User: A tyrosine in one of the target's loops stands out at this site, with the antibody's second heavy-chain CDR gathered around it. The target is a YARHG domain-containing protein from Methyloligella, possibly just one domain of it.

Target sequence: MRLSATILGLGLAFGGAALSATPAAAYTCGELWWLRNQIYHANGYCFKTRNAINTFGNAGCLYDNANSMPMSTTDRDAVATIKQQERYQGCR

Starting antibody Fv: VH: DVQLQQSGAELVRPGASVKLSCKASGYTFTDYFMHWVKQTPVHGLEWIGAIDPYDGRSAYSQKFKGKATKTADKSSSTAYMELRSLTSEDSAVYYCTIAGTLLSELNYWGQGTLVTVSS VL: DIVMTQSPKSMSMSVGERVTLSCKASENVNYLLSWYQQKPEQSPKLLIYGASNRYTGVPDRFTGSGSATDFTLTLSSVQAEDLADYYCGQGASRDITFGAGTKLELK

Predicted structure:
């Protein structure tokens, strides 16, 4: 099942100061890692690291190289956004 | 809502080929991998492989490479599986099925197609 | 391939009894274990995913537990409609593999 961009809000929040929105709570490094790899999993990526295999498995995976995955523009943009946030937070 | 409607039973001779169909409805066909599973009394459930209907790329269990070929037609929301060089070992019920969040979670199954290979 | 071993092969129970089915994996599959129910003349249905999560509509009497290599499916009080074959399946490796099944019969 492929994710849509609307699932990946770091941003919109409601209430608080005058704007009727509060920012969503920041995601932890573990949550960002999970969201990014869920997108890869949904697109059939064959994981190489023990942690990803233990979390998602490789059942029925199709693509050994992430560059060869035919990801939608929405999924590519979501991955890029998550990677940028991981870098910003200093995630390993 | 989600339905996987499989083609009818097949009675075929050894050496022939058969092409099974699985018509999907109630969801976006290209958003889910299609899996095929063989069932016999002797071996139980055996996973044959998966196809990404978005671009047609497929993975096969090692046992079924050379035996099974999967395709998908986006315009009709139909997955196909061809079994070739049939023998009595290919007599089985064949299911199409789709996964949920994890690809290992096969949460919607077709009704199955019985293939009988007899001389 | 990861071999899934189910036991027992079959069992006969009375309505209301507690039953426990075993599934063992030849390699660590973490929590990537599902349970399926197949009633006579029907296709399989997903009961449990992620070792312990009940799928939508599955009654509370079904409980999955375990991790790594040892898993159980427990029915707290068997009902007549639970007559079926039960299969476990793993999704850690590229090839999905299933156990041979356990047949639950009512006395």
């Amino acid at each position: 099942m492929r994710l849509s961009a609307t699932i990946l809000g770091l941003g919109l929040a409601f209430g608080g100061a005058a704007l009727s929105a509060t920012p969503a709570a920041a995601y932890t490094c573990g949550e960002l890692w999970w969201l990014r790899n869920q997108i890869y999993h949904a697109n059939g990526y064959c994981f190489k690291t023990r942690n990803a295999i233990n979390t998602f498995g490789n059942a029925g995976c199709l693509y050994d190289n992430a560059n060869s995955m035919p990801m939608s523009t929405t999924d590519r943009d979501a991955v890029a956004t998550i990677k940028q946030q991981e870098r910003y937070q200093g995630c390993r | 809502d989600v339905q996987l409607q499989q083609s009818g039973a097949e009675l075929v001779r050894p050496g022939a080929s058969v092409k099974l169909s699985c018509k999907a409805s109630g969801y976006t066909f290209t958003d889910y991998f299609m899996h095929w599973v063989k069932q016999t009394p002797v071996h139980g459930l055996e996973w044959i492989g998966a196809i990404d209907p978005y671009d047609g790329r497929s993975a096969y269990s090692q046992k079924f490479k050379g035996k099974a070929t999967k395709t998908a037609d986006k315009s009709s929301s139909t997955a196909y599986m061809e079994l070739r060089s049939l023998t009595s070992e290919d007599s089985a019920v064949y299911y199409c099925t789709i996964a949920g969040t994890l690809l290992s979670e096969l949460n919607y199954w077709g009704q199955g197609t019985l293939v009988t290979v007899s001389s | 391939d990861i071999v899934m071993t189910q036991s027992p092969k079959s069992m006969s129970m009375s309505v209301g009894e507690r039953v426990t089915l075993s599934c063992k994996a030849s390699e660590n599959v973490n929590y990537l274990l599902s349970w399926y129910q197949q009633k006579p003349e029907q296709s399989p249905k997903l009961l449990i995913y992620g070792a312990s999560n009940r799928y939508t509509g599955v009654p509370d009497r079904f409980t999955g537990s375990g991790s790594a290599t040892d898993f159980t499916l427990t029915l707290s009080s068997v009902q007549a409609e639970d007559l079926a074959d039960y299969y476990c399946g793993q999704g850690a490796s590229r090839d999905i593999t299933f156990g041979a099944g356990t047949k639950l019969e009512l006395k």

How does the antibody sit on it?

Reply: That tyrosine is Y63. Target residues go unprefixed, H: and L: mark the heavy and light chains, and numbering is sequential along each chain. The heavy chain meets Y63, L62, G44, H41 and the N-terminal M1 and R2. The light chain follows the stretch from N54 to D64, largely through backbone hydrogen bonds. Every structure and outcome here comes from computational prediction, not measurement.

User: In the first trial, does H:A99→M with L:L32→H outperform the starting design?

Reply: Yes, it is predicted to, and the pair becomes the working design. L:L32 only rests against F56. Histidine keeps that contact, adds G57 and hydrogen-bonds to the backbone of I53, N54 and G57, while H:M99 just grazes M1. The histidine's polar ring is a plausible source of the gain, but neither mutation is tested alone.

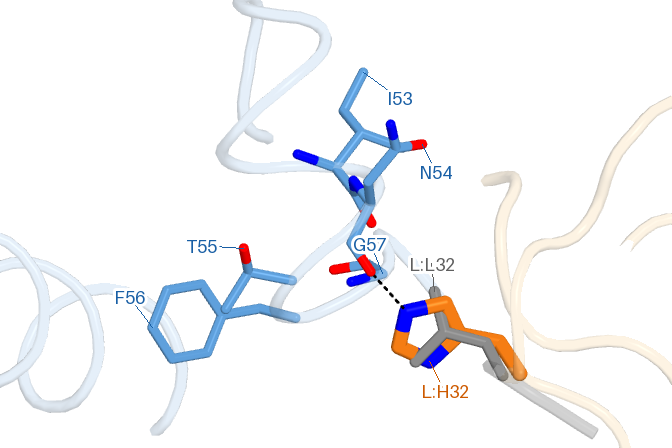
L:L32→H beside target residues I53 to G57, with the old side chain gray, the new one orange and the target blue. The close-ups each come from a single predicted structure, whose polar contacts are dashed; the description keeps to bonds found in a majority of the models.

User: Is H:F33→Y with H:L103→M enhancing, neutral or detrimental?

Reply: Strongly detrimental to predicted affinity. H:Y33 keeps the phenylalanine's contacts with G44 and L62, reaches M1 and hydrogen-bonds to the backbone of N43 and G44. H:M103 holds Q38 but loses the leucine's contact with W34. Either mutation could be responsible.

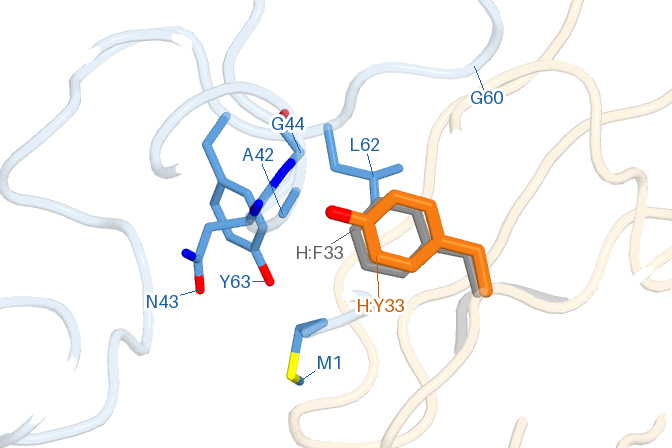
H:F33→Y with target M1, N43, G44 and L62.

User: Does L:S93→T with L:R94→I make a weaker binder?

Reply: Yes, a much weaker one in the model. L:93 stays at the fringe. Isoleucine at L:94 keeps the backbone bond to G60 and the contact with C61, but cannot replace arginine's salt bridge with D64. L:G91 also loses its backbone bond to N58. The missing charge may contribute.

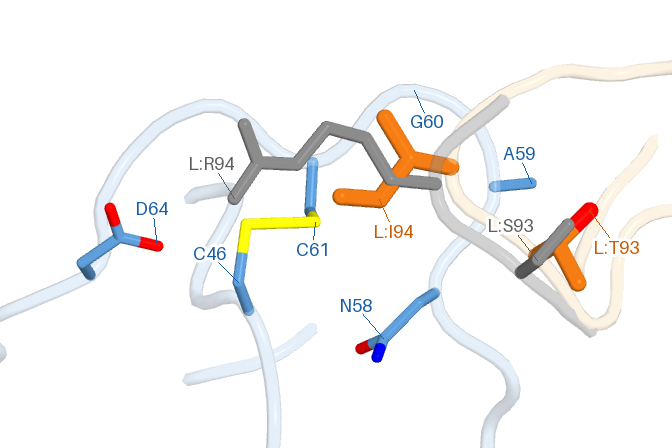
L:R94→I and L:S93→T near target G60, C61 and D64.

User: Would you keep L:A92→Y or drop it?

Reply: Keep it; predicted binding improves, so it joins the working design. Alanine offers only a backbone bond to N58. Tyrosine preserves that, lies against I53 and N54 and hydrogen-bonds to N54, while L:N30 gains a bond to the N54 backbone. A large ring with a polar tip seems to suit this partly greasy, partly polar helix surface.

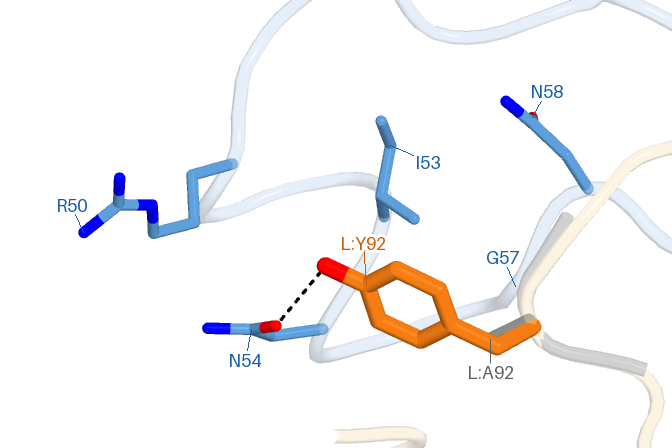
L:A92→Y with target I53, N54 and N58.

User: Is H:F33→Y alone predicted to bind more strongly?

Reply: No, it appears to bind far more weakly. The ring still meets G44 and L62, and tyrosine adds hydrogen bonds to the backbone of A42, N43 and G44, though H:D52 stops packing against Y63. Accommodating the hydroxyl may disturb the neighbouring fit. Extra hydrogen bonds do not guarantee a better interface.

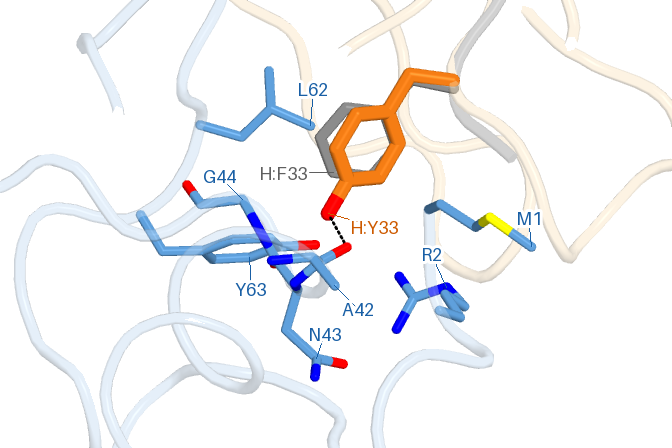
H:F33→Y with target A42, N43, G44, L62 and Y63.

User: Is the interaction likely to be reinforced by H:Y32→D with L:G91→R?

Reply: No, it is predicted to stay much as it is, so neither is kept. H:32 trades packing on M1 for a bond to its backbone. L:R91 keeps the backbone bond to A59 and leans on that residue, but loses the bond to N58. Elsewhere, H:R57 pairs with D64 and H:W47 leaves G60. Gains and losses may cancel.

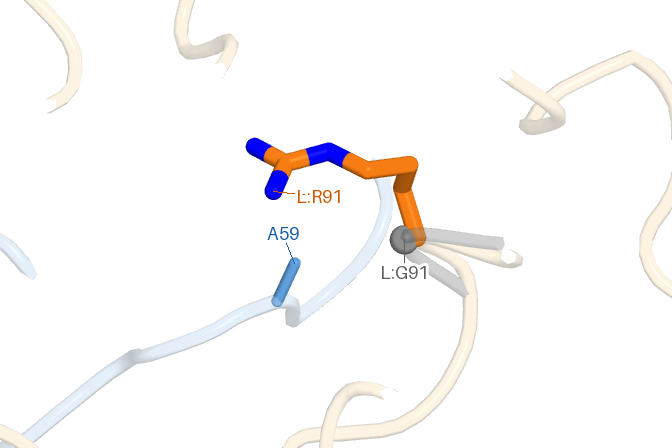
L:G91→R beside target A59.

User: Does L:S93→M with L:R94→N outperform the working design?

Reply: No, it is predicted to underperform badly. Methionine reaches I53, which serine does not. Asparagine keeps the backbone bond to G60 but gives up arginine's contact with C61. L:N30 and L:H32 also lose bonds to the backbone of N54 and I53 respectively, suggesting a wider disturbance of the light chain's grip.

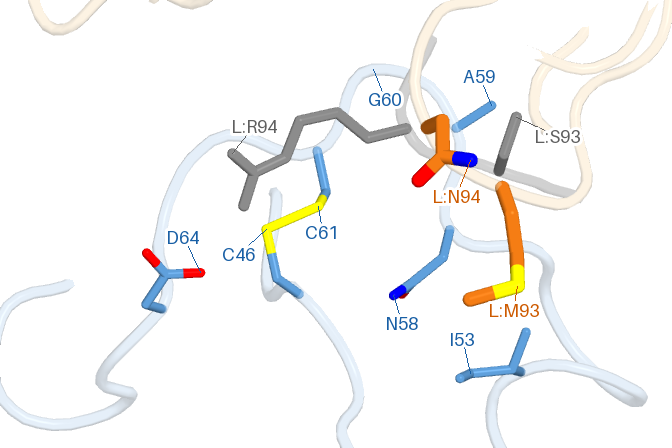
L:R94→N and L:S93→M near target I53, G60, C61 and D64.

User: How would you classify L:I96→N?

Reply: Detrimental, by the prediction. Isoleucine sits against A59, whereas asparagine only brushes A59 and G60. An alanine methyl group offers an amide no partner, so this spot probably needs a nonpolar side chain.

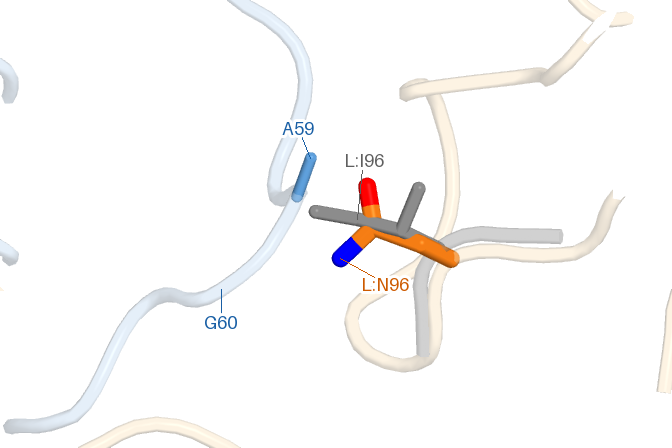
L:I96→N with target A59 and G60.

User: Does H:D52→E weaken binding?

Reply: Yes, predicted binding is much weaker. Glutamate keeps the salt bridge with R2, but exchanges the hydrogen bond and packing with Y63 for contact with L62. H:Y54 loses P70, and H:R57 its bond to the L62 backbone. The charge is unchanged, so the extra length probably unsettles the loop.

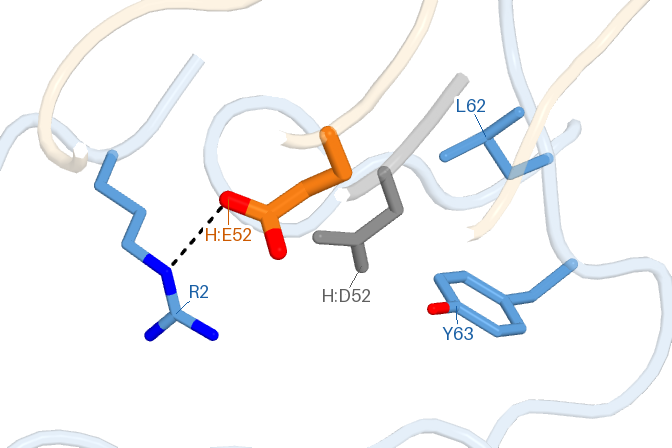
H:D52→E with target R2, L62 and Y63.

User: Should H:S104→F be kept or dropped?

Reply: Either way; predicted binding hardly shifts, and the serine stays. Neither side chain makes lasting contact with the target, so the ring appears to have nothing to work with.

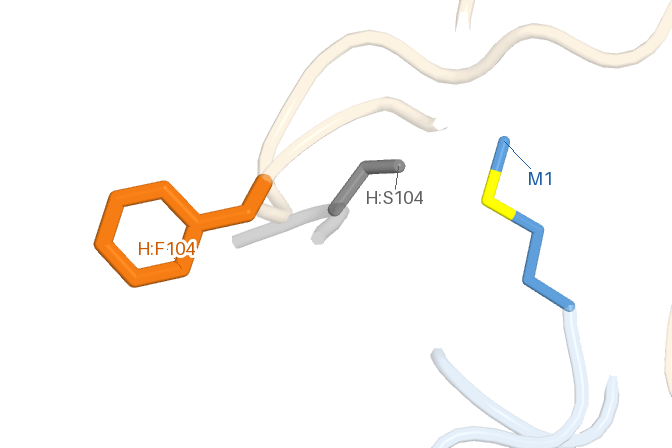
H:S104→F shown with target M1.

User: Is L:H32→L with L:G91→T expected to bind more strongly?

Reply: No, it is expected to bind more weakly. Leucine still touches F56 but cannot make histidine's bonds to the backbone of I53, N54 and G57. Threonine packs against A59, while the backbone bond to N58 disappears. This fits a useful role for the histidine, though the second mutation prevents a clean comparison.

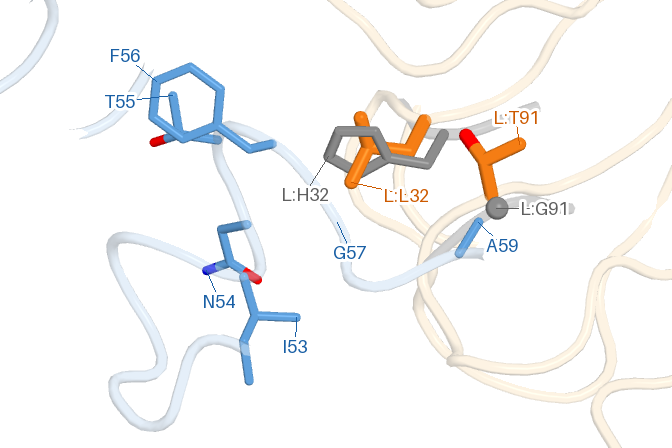
L:H32→L and L:G91→T with target I53, N54, F56, G57 and A59.

User: Is H:T30→R with H:F33→Y likely to reinforce the interaction?

Reply: No, it is predicted to undermine it severely. H:30 only skims R2 with either side chain. H:Y33 again bonds to the backbone of N43 and G44, and H:D52 again loses its packing against Y63. Tyrosine alone has a similar effect, making it the likely cause.

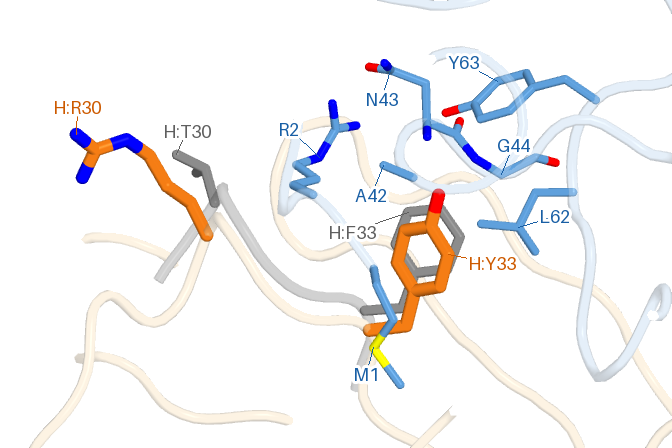
H:F33→Y and H:T30→R near target R2, N43, G44 and Y63.

User: Does L:S93→K outperform the working design?

Reply: No, they perform alike in the model, and serine is retained. Both residues lie just at the edge of N58, A59 and G60. Tolerance of lysine here hints that the earlier losses with paired mutations owe more to replacing L:R94.

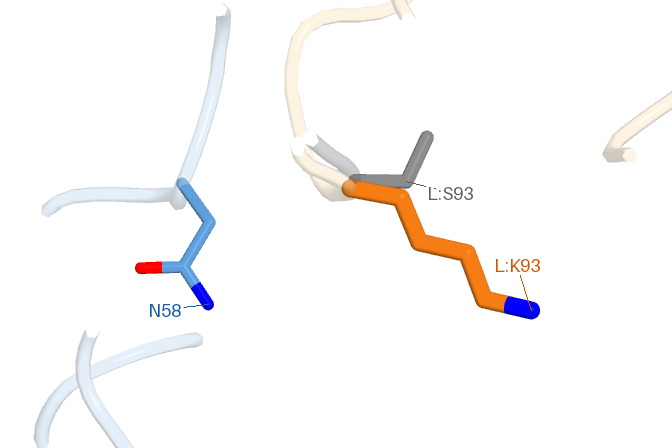
L:S93→K beside target N58.

User: Is H:Y32→Q enhancing, neutral or detrimental?

Reply: Neutral for predicted affinity, so it is not adopted. Glutamine gives up tyrosine's contact with M1, which apparently contributes little.

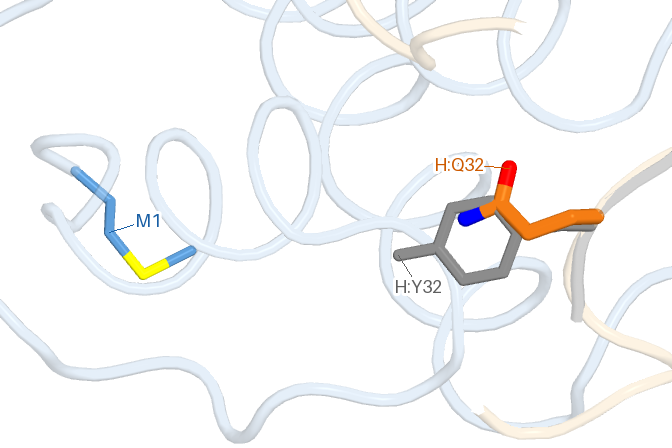
H:Y32→Q beside target M1.

User: Does H:F33→L with L:H32→D make a weaker binder?

Reply: Yes, far weaker by prediction. Leucine holds L62 but no longer reaches G44. Aspartate loses histidine's backbone bonds and scarcely meets F56 and G57; its carboxylate is a poor partner for backbone carbonyls. Both positions lose a ring, and their shares of the damage cannot be separated.

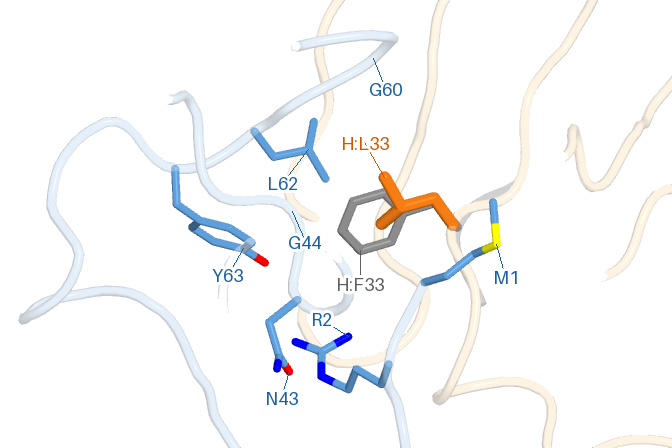
H:F33→L with target G44 and L62.

User: Would you keep or drop H:D52→N with L:I96→M?

Reply: Keep the pair in the working design; predicted binding improves. Asparagine, about the size of aspartate, retains the hydrogen bond to Y63 but loses the packing against it and the salt bridge with R2. Methionine covers A59 as isoleucine does. These contacts don't explain the gain or assign it to either mutation, but the salt bridge appears dispensable.

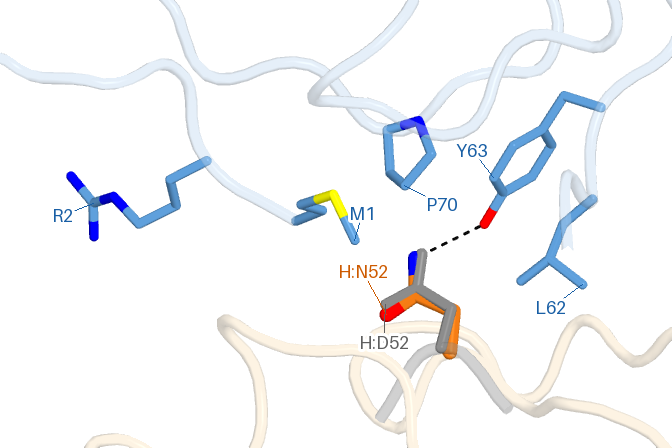
H:D52→N with target R2, L62 and Y63.

User: Is H:N52→E with H:T101→S predicted to bind more strongly?

Reply: No, it appears to bind much more weakly. Glutamate lies against R2 and L62 without bonding to Y63, and H:Y54 and H:R57 again lose their holds on P70 and the L62 backbone. H:101 gives up only a faint touch on H41. The resemblance to the earlier glutamate trial points toward H:52.

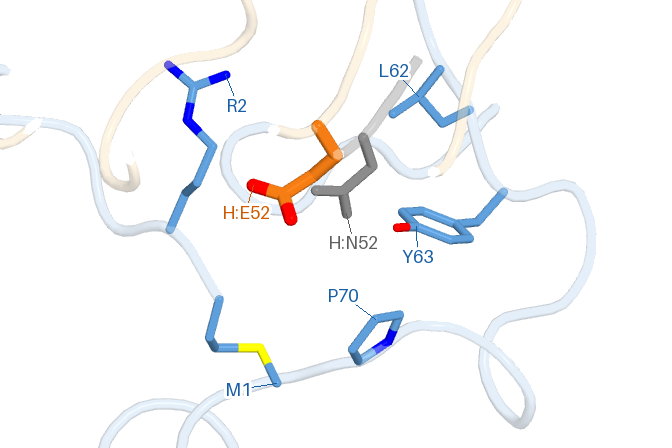
H:N52→E with target R2, L62, Y63 and P70.

User: Is the interaction likely to be reinforced by H:N52→V?

Reply: No, the model has it greatly undermined. Valine packs against L62 and Y63, but its side chain cannot hydrogen-bond to the tyrosine. H:D31 also loses its backbone bonds to M1 and R2. Compactness alone seems insufficient without a polar group.

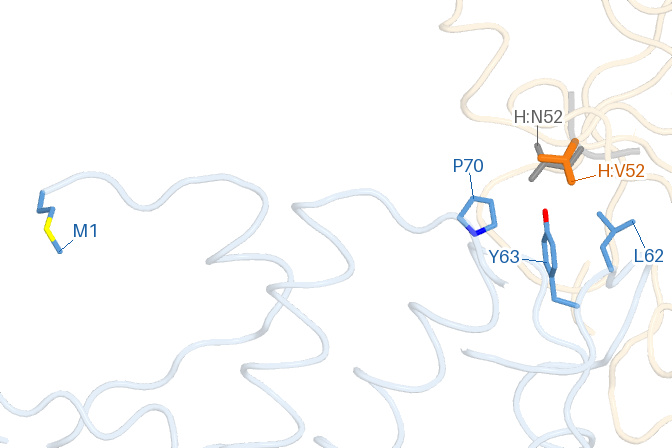
H:N52→V with target M1, L62 and Y63.

User: Which design comes out best overall?

Reply: The one carrying H:A99→M, H:D52→N, L:L32→H, L:A92→Y and L:I96→M. It is predicted to bind far better than the start, and its interface is modelled with confidence.

Final Fv: VH: DVQLQQSGAELVRPGASVKLSCKASGYTFTDYFMHWVKQTPVHGLEWIGAINPYDGRSAYSQKFKGKATKTADKSSSTAYMELRSLTSEDSAVYYCTIMGTLLSELNYWGQGTLVTVSS VL: DIVMTQSPKSMSMSVGERVTLSCKASENVNYHLSWYQQKPEQSPKLLIYGASNRYTGVPDRFTGSGSATDFTLTLSSVQAEDLADYYCGQGYSRDMTFGAGTKLELK

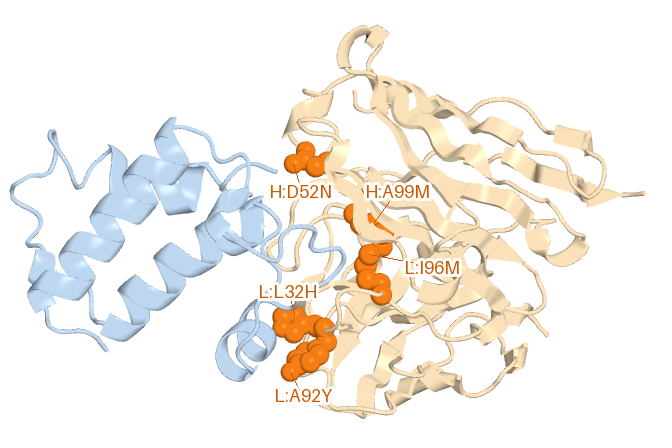
The whole final complex, with the target pale blue, the binder pale orange and side chains that differ from the start as orange spheres.

User: What does this target want from a binder?

Reply: On the heavy chain, the predictions favor a short polar residue at H:52 that hydrogen-bonds to Y63, with H:D55 and H:R57 alongside, and phenylalanine at H:33 against G44 and L62.

On the light chain, they favor tyrosine at L:92 over I53 and N54, and a nonpolar residue at L:96 against A59. With support only from paired mutations, they also favor histidine at L:32 for the backbone around F56 and arginine at L:94 by C61 and D64. The backbone bonds from CDR-L3 to N58, A59 and G60 look worth preserving.

H:32, H:104 and L:93 tolerate some substitutions without predicted benefit. The predictions advise against tyrosine at H:33, glutamate or valine at H:52, and asparagine at L:96.